Binding a sulfurtransferase TusA family protein with a nanobody

The target was a sulfurtransferase TusA family protein from Acidulodesulfobacterium.

Target sequence: MNNVCMGNLAENIEYTESVVVDIRGVSCCMPPVGEFIIEMRQQPKNTVIELLTDKEEDVKEVIEWIKKVHQELLSVIEETGYWRIFAKKVDNM

Starting nanobody, numbered sequentially along the chain: QVQLQESGGGLVQAGGSLRLSCAASGNIYSLIAMGWYRQAPGKEREFVAAISYYGRTTYADSVKGRFTISRDNAKNTVYLQMNSLKPEDTAVYYCASLLGRYWGQGTQVTVSS

Folding the sequences together gives this model.
């Protein structure tokens, strides 16, 4: 099922308190990844936020953004036809 | 590539109101999440408010209930309505593109007591 977590010895990692931002299937001229950005800012520290996107461009932009805003990228999982991106809010933004 | 131009700053008495505007242009990823930061002399730049392209908002605790962020997507313009201003709100206010981390030149807001 899950394929690539920066794994080390961790097996399946489940984030029981994750907040899901699902932007799959949104077809418009403005990418909806902004909803993930706002959600990250709204959540308290230590919240795990999961982004579901079916656009590779979103994955690339979000991964770079997480690094630039000094939050923690936990994993990126490629499913069939979409990606799951897990990030943890570790600092104020 | 990305251009952010603030306007609307000025001097206002405590308890007063001011409305900031930010005209934005750039690629679509730079416009999807916009916001405002501020920086007082000698302090670090701090978050004030943000808005997504689809109208979802979030605010710093220090401004909740007093400030309102909005946007006009047809004009690519973001607004910050600041009410009940306090001397502690005195700062240079910067418009920001949150995904690309671009900043405008800033507009000064001074709240006198």

All structures and binding effects here were computed, and only experiments could confirm them.

1. The first step replaced I with F at position 32 in CDR1, and Y with L at 54 and T with D at 58 in CDR2. Computed binding went down. Originally, I32 had rested on target P31, V33 and G34, Y54 had hydrogen-bonded to the target's M30 backbone, and T58 had lain against target I38, R41 and Q42. The variant had no reliable pose, and no single replacement could be blamed.

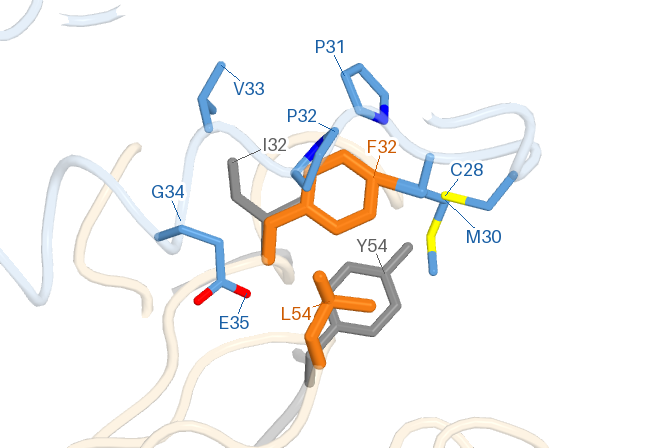
I to F at 32 and Y to L at 54 near target M30, P31 and E35, with old side chains gray, new ones orange and target residues blue. The close-ups each come from a single predicted structure, whose polar contacts are dashed; the text goes by what most predictions agree on, which may be fewer bonds.

2. Three replacements came together: Y to S at position 29 in CDR1, S to N at 52 in CDR2, and L to F at 99 in CDR3. The variant underperformed badly in silico. Binder Y29 had hydrogen-bonded to target D58, S52 to target E35, and L99 had leaned on target I37 and W65. Several parts of the interface were thus altered at once, and the new contacts remained uncertain.

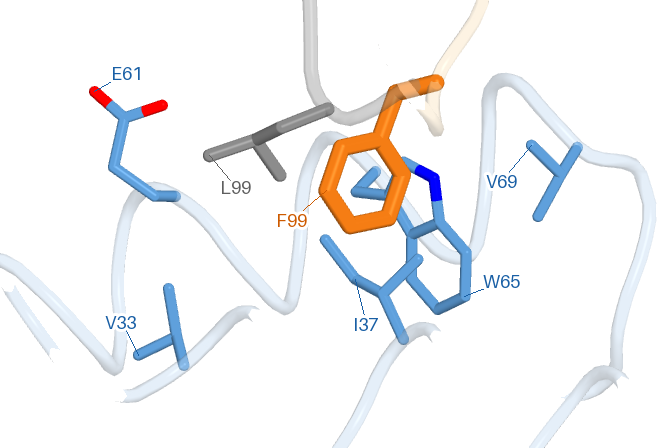
L to F at 99, laid onto the earlier pose near target I37, W65 and V69.

3. With L to N at position 98 in CDR3, the nanobody was expected to be a weaker binder. L98 had touched target I37 and made a backbone hydrogen bond to target W65. Asparagine keeps that backbone but has a polar side chain, which may have suited I37 less well in this setting. No dependable pose was available to check this.

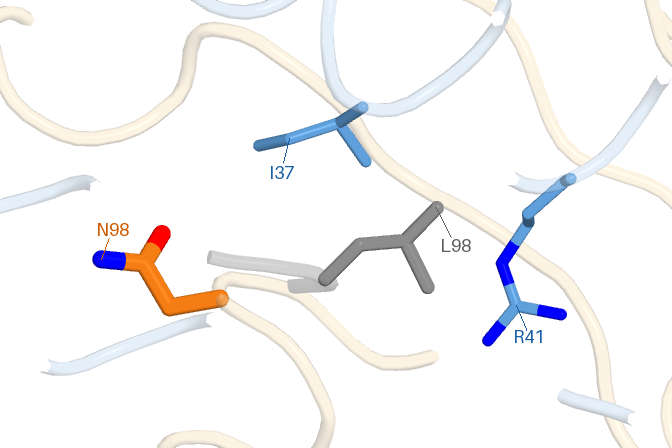
L to N at 98, laid onto the earlier pose beside target I37 and R41.

4. Y to K at position 29 lowered computed binding. The tyrosine had spread across target P31, V33, E57 and E61 while hydrogen-bonding to D58. Lysine might seem suited to such acidic neighbours, but it could not be placed with confidence. Its charge perhaps failed to compensate for the missing ring.

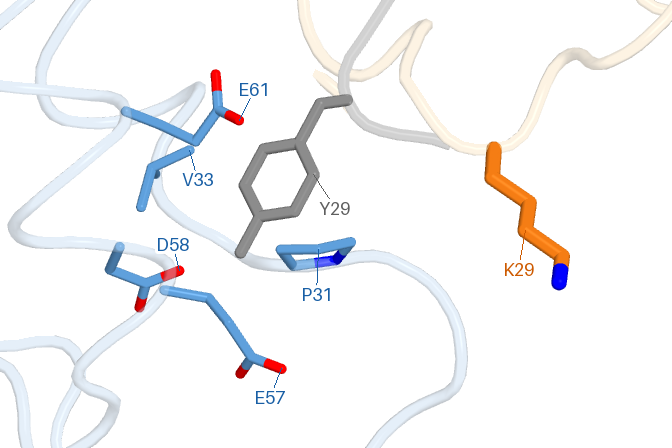
Y to K at 29, laid onto the earlier pose near target E57, D58 and E61.

5. S to N at position 52, now on its own, underperformed the starting design in silico. The serine had donated a hydrogen bond to target E35. Asparagine can donate one too, but it is larger, so the space may have favored a short side chain. The variant's pose was unresolved.

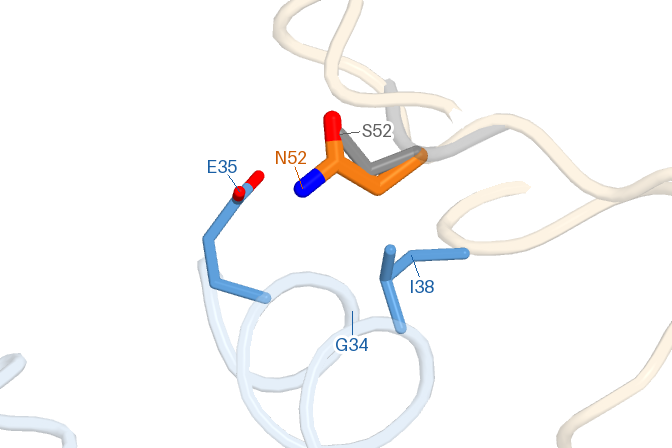
S to N at 52, laid onto the earlier pose by target G34, E35 and I38.

6. Y to R at position 53 in CDR2 gave what was expected to be a weaker binder. Y53 had rested against M30 in a target loop. Methionine sits well against aromatic rings, and a flexible, charged arginine was plausibly a poorer partner, although no trustworthy pose emerged.

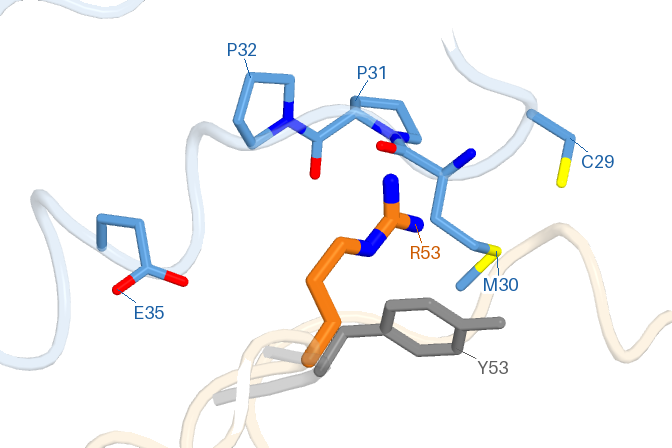
Y to R at 53, laid onto the earlier pose near target C29, M30 and P31.

7. This step combined Y to H at position 53, Y to W at 54 and L to D at 99. Computed binding fell. The tyrosines had met the target loop at M30 and P32, while L99 had covered target I37 and W65. A carboxylate on that nonpolar patch could be costly, but with the pose uncertain its effect could not be separated from the ring changes.

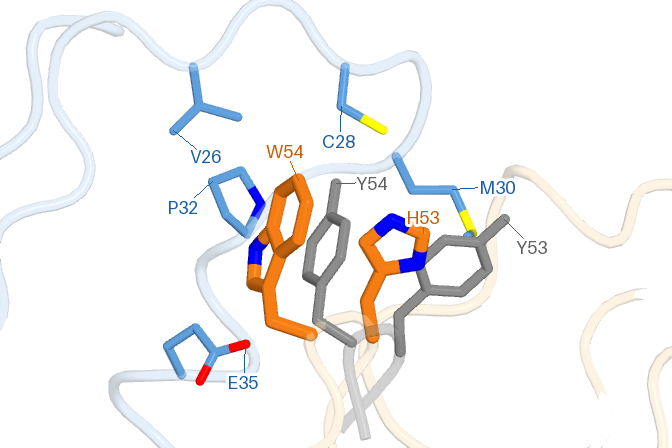
Y to W at 54 and Y to H at 53, with target C28, M30, P32 and E35.

8. After I to W at position 28 in CDR1, the nanobody underperformed in silico. I28 had contacted target M30 and P31. Tryptophan offers more nonpolar surface, but its rigid bulk may have been hard to accommodate there. The model did not settle on a pose.

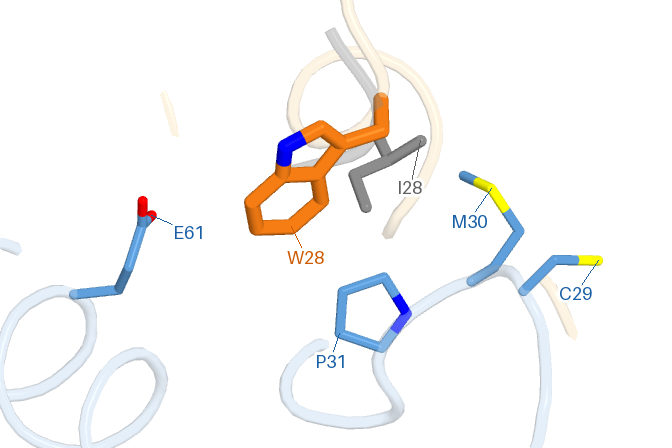
I to W at 28, near target M30, P31 and E61.

9. R to D at position 101 in CDR3 raised computed binding, and the variant became the working design. R101 had lain against target K68 and V69, bringing like charges together. D101 made no persistent contact at this stage, and binder I28 and Y29 lost some of theirs, including the hydrogen bond from Y29 to target D58. The contacts therefore did not explain the gain, though relief of repulsion with K68 was a reasonable inference.

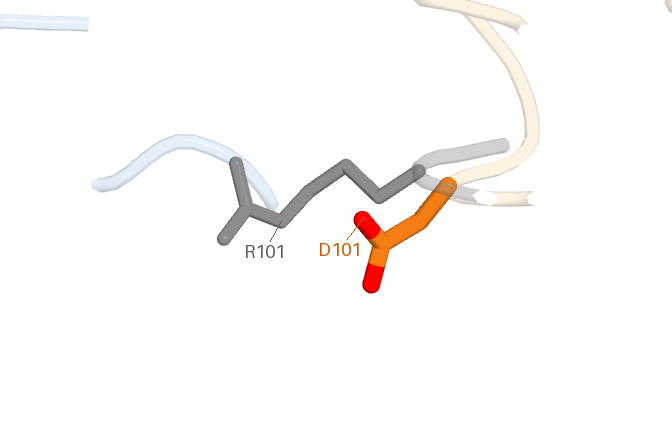
R to D at 101, with the old binder laid onto the new pose and no target residue close enough to draw.

10. Next came L to I at position 31 in CDR1, I to F at 32 and L to N at 98. The variant outperformed the working design in silico, and all three were carried forward. I31 only grazed target M30. F32 kept M30 and V33, gave up G34, and reached target P31, I37 and E61. N98 retained target I37 and the backbone hydrogen bond to W65, added packing on W65, and left R41. Elsewhere, binder R56 gained hydrogen bonds to target Q42 and the E35 backbone, while binder Y37 lost its bond to R41. The wider reach of F32 may have helped, but the credit belonged to the group. Since N98 alone had fared worse in step 3, its effect apparently depended on its surroundings.

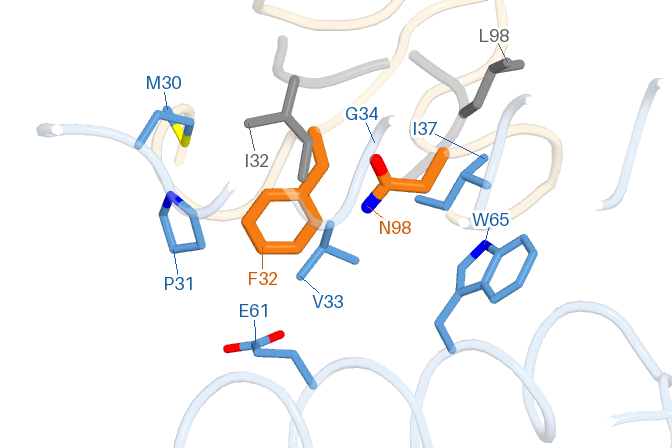
I to F at 32 and L to N at 98, with target M30, P31, V33, I37, E61 and W65.

11. Y to L at position 54, made alone, was expected to give a stronger binder and joined the working design. Y54 had touched target C28, M30 and P32 and hydrogen-bonded to the M30 backbone. L54 gave up that bond and sat against target C28 and E35, while its neighbour Y53 gained target C28 and C29. The smaller side chain may have let Y53 settle against the loop. Both L54 and F32 had been in step 1, which cast suspicion on D58 there, although the background also differed.

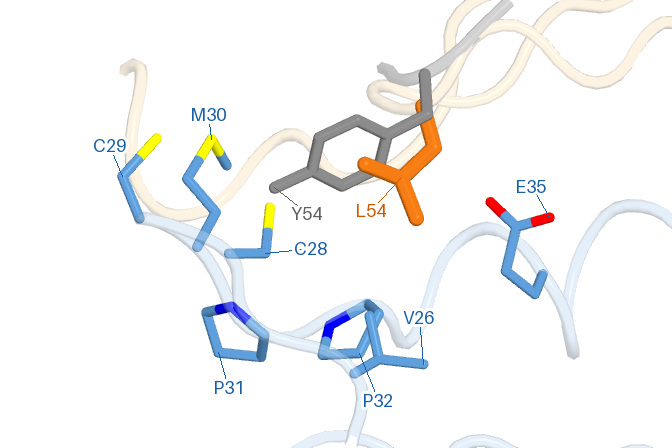
Y to L at 54, near target C28, C29, M30 and E35.

12. The replacements were A to G at position 50 and I to P at 51, both in CDR2, and L to I at 99. Computed binding dropped sharply, leaving no credible pose. A50 and I51 had only brushed target I38, whereas L99 now lay on target I37, R41 and M93. Glycine and proline could have disturbed the strand entering CDR2, and isoleucine's different branching could have spoiled the fit at 99.

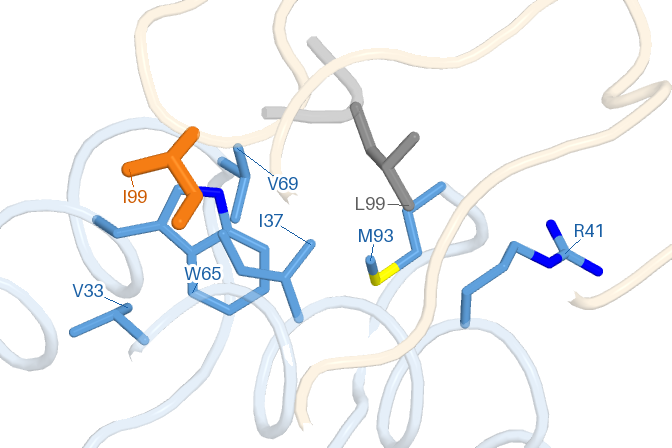
L to I at 99, laid onto the earlier pose near target I37, R41 and M93.

13. I to T at position 28, F to N at 32 and R to F at 56 in CDR2 were made together. The result was expected to be a much weaker binder. T28 touched target M30. N32 hydrogen-bonded to the backbone of target P31 and G34 but lacked the ring's contacts with I37 and E61. R56 had formed a salt bridge with target E39, hydrogen bonds to Q42 and the E35 backbone, and packing on I38, whereas F56 merely skimmed E35. The changes at 32 and 56 were both plausible causes.

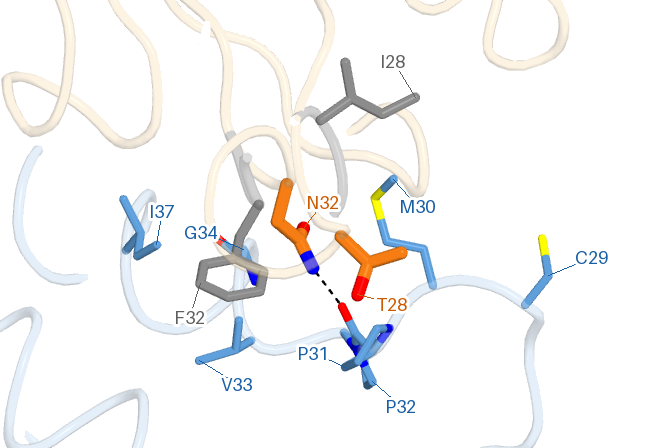
F to N at 32 and I to T at 28, with target M30, P31, V33 and G34.

14. With I to R at position 28, F to S at 32 and S to E at 52, the nanobody fell far behind the working design in silico. I28 had hardly reached the target, but F32 had been broadly engaged and S52 had bonded to target E35. Serine removed the ring, and glutamate presumably brought negative charge close to E35. Either could have mattered, and the pose was too uncertain to tell.

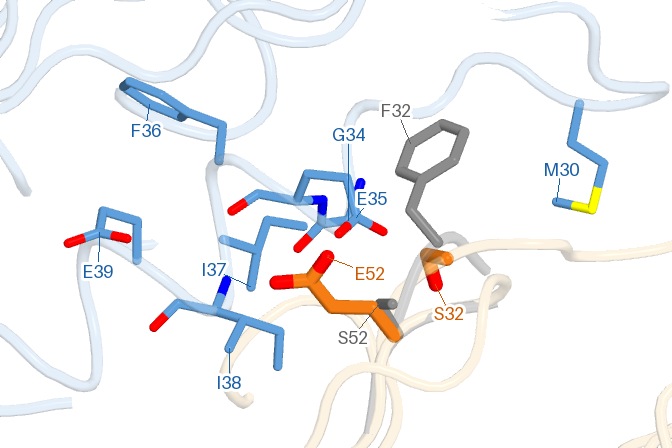
F to S at 32 and S to E at 52, laid onto the earlier pose near target M30, G34 and E35.

15. S to L at position 52 sent computed binding steeply down. S52 had fitted against target G34 while hydrogen-bonding to E35. The nanobody now adopted a different pose, with L52 on target P31 and E61. Together with step 5, this suggested that the original site had little room for anything larger than serine.

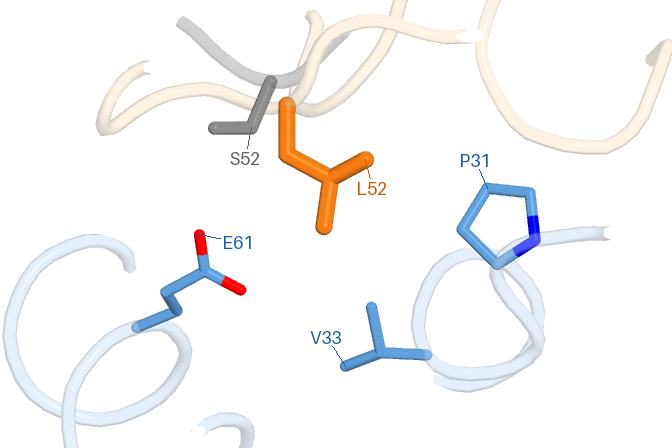
S to L at 52, with the old binder laid onto the new pose near target P31, V33 and E61.

16. F to Q at position 32 underperformed by a wide margin in silico. Q32 kept contact with target P31, V33, I37 and E61 and added hydrogen bonds to E61 and the backbone of V33 and G34. However, it lost M30, and binder Y53 lost target C28 and C29. Burying an amide means stripping away its water, so the new bonds probably could not repay the loss of aromatic packing.

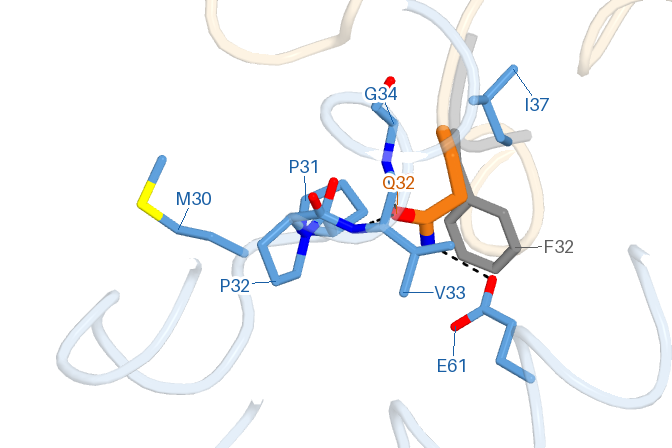
F to Q at 32, among target P31, V33, G34, I37 and E61.

17. L to W at position 99 produced what was expected to be a far weaker binder, with no well-defined pose. Leucine had fitted against target I37, R41 and M93. Tryptophan is also hydrophobic but much larger, so shape probably mattered here as well as nonpolar character.

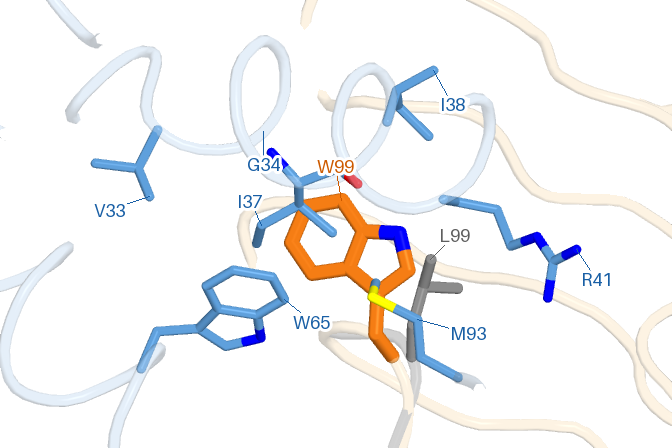
L to W at 99, laid onto the earlier pose near target I37, R41, W65 and M93.

18. Following N to G at position 98, computed binding declined greatly. N98 had rested on target I37 and W65, with a backbone hydrogen bond to W65. Glycine could in principle keep that bond, but it removes the side chain and may have loosened CDR3. No firm pose was obtained.

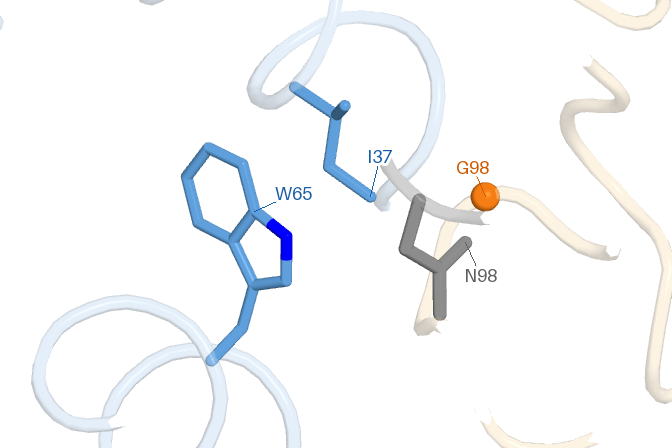
N to G at 98, beside target I37 and W65.

The best design overall was the working design from step 11, expected to be a far stronger binder than the start. It carried L to I at 31, I to F at 32, Y to L at 54, L to N at 98 and R to D at 101. Its interface was predicted with confidence, and in that model D101 formed a salt bridge with target K68.

Final sequence: QVQLQESGGGLVQAGGSLRLSCAASGNIYSIFAMGWYRQAPGKEREFVAAISYLGRTTYADSVKGRFTISRDNAKNTVYLQMNSLKPEDTAVYYCASNLGDYWGQGTQVTVSS

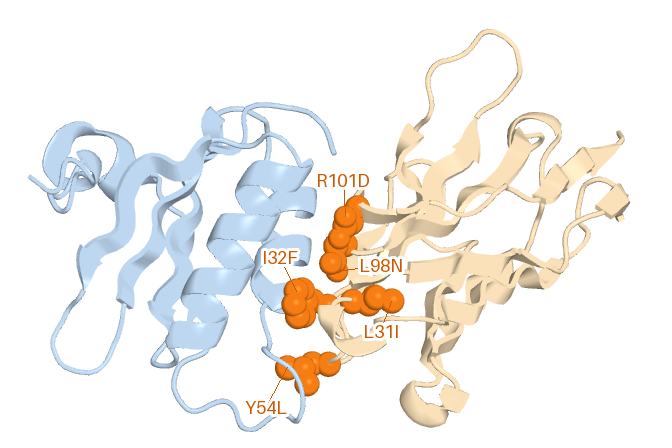
The final complex, with the target pale blue, the binder pale orange and side chains that differ from the start as orange spheres.

The predictions favored close nonpolar packing on the target's C28 to P31 loop and the helical surface around V33, I37 and W65. On the binder, that meant an aromatic F32, Y53 against the loop with a compact L54 beside it, and L99 against target I37, R41 and M93. Position 98 did best with a side chain on I37 and W65, though asparagine was favored only alongside other replacements.

Among polar contacts, the predictions favored a small S52 bonding to target E35 and an acidic residue at 101 near target K68. Binder R56, paired with target E39 and Q42, and T58, against target I38 and R41, remained in the best model, though neither was tested alone. The predictions weighed against polar residues at 32, larger ones at 52, arginine at 53, glycine at 98 and bulky aromatics at 99, and extra hydrogen bonds did not make up for lost packing at 32.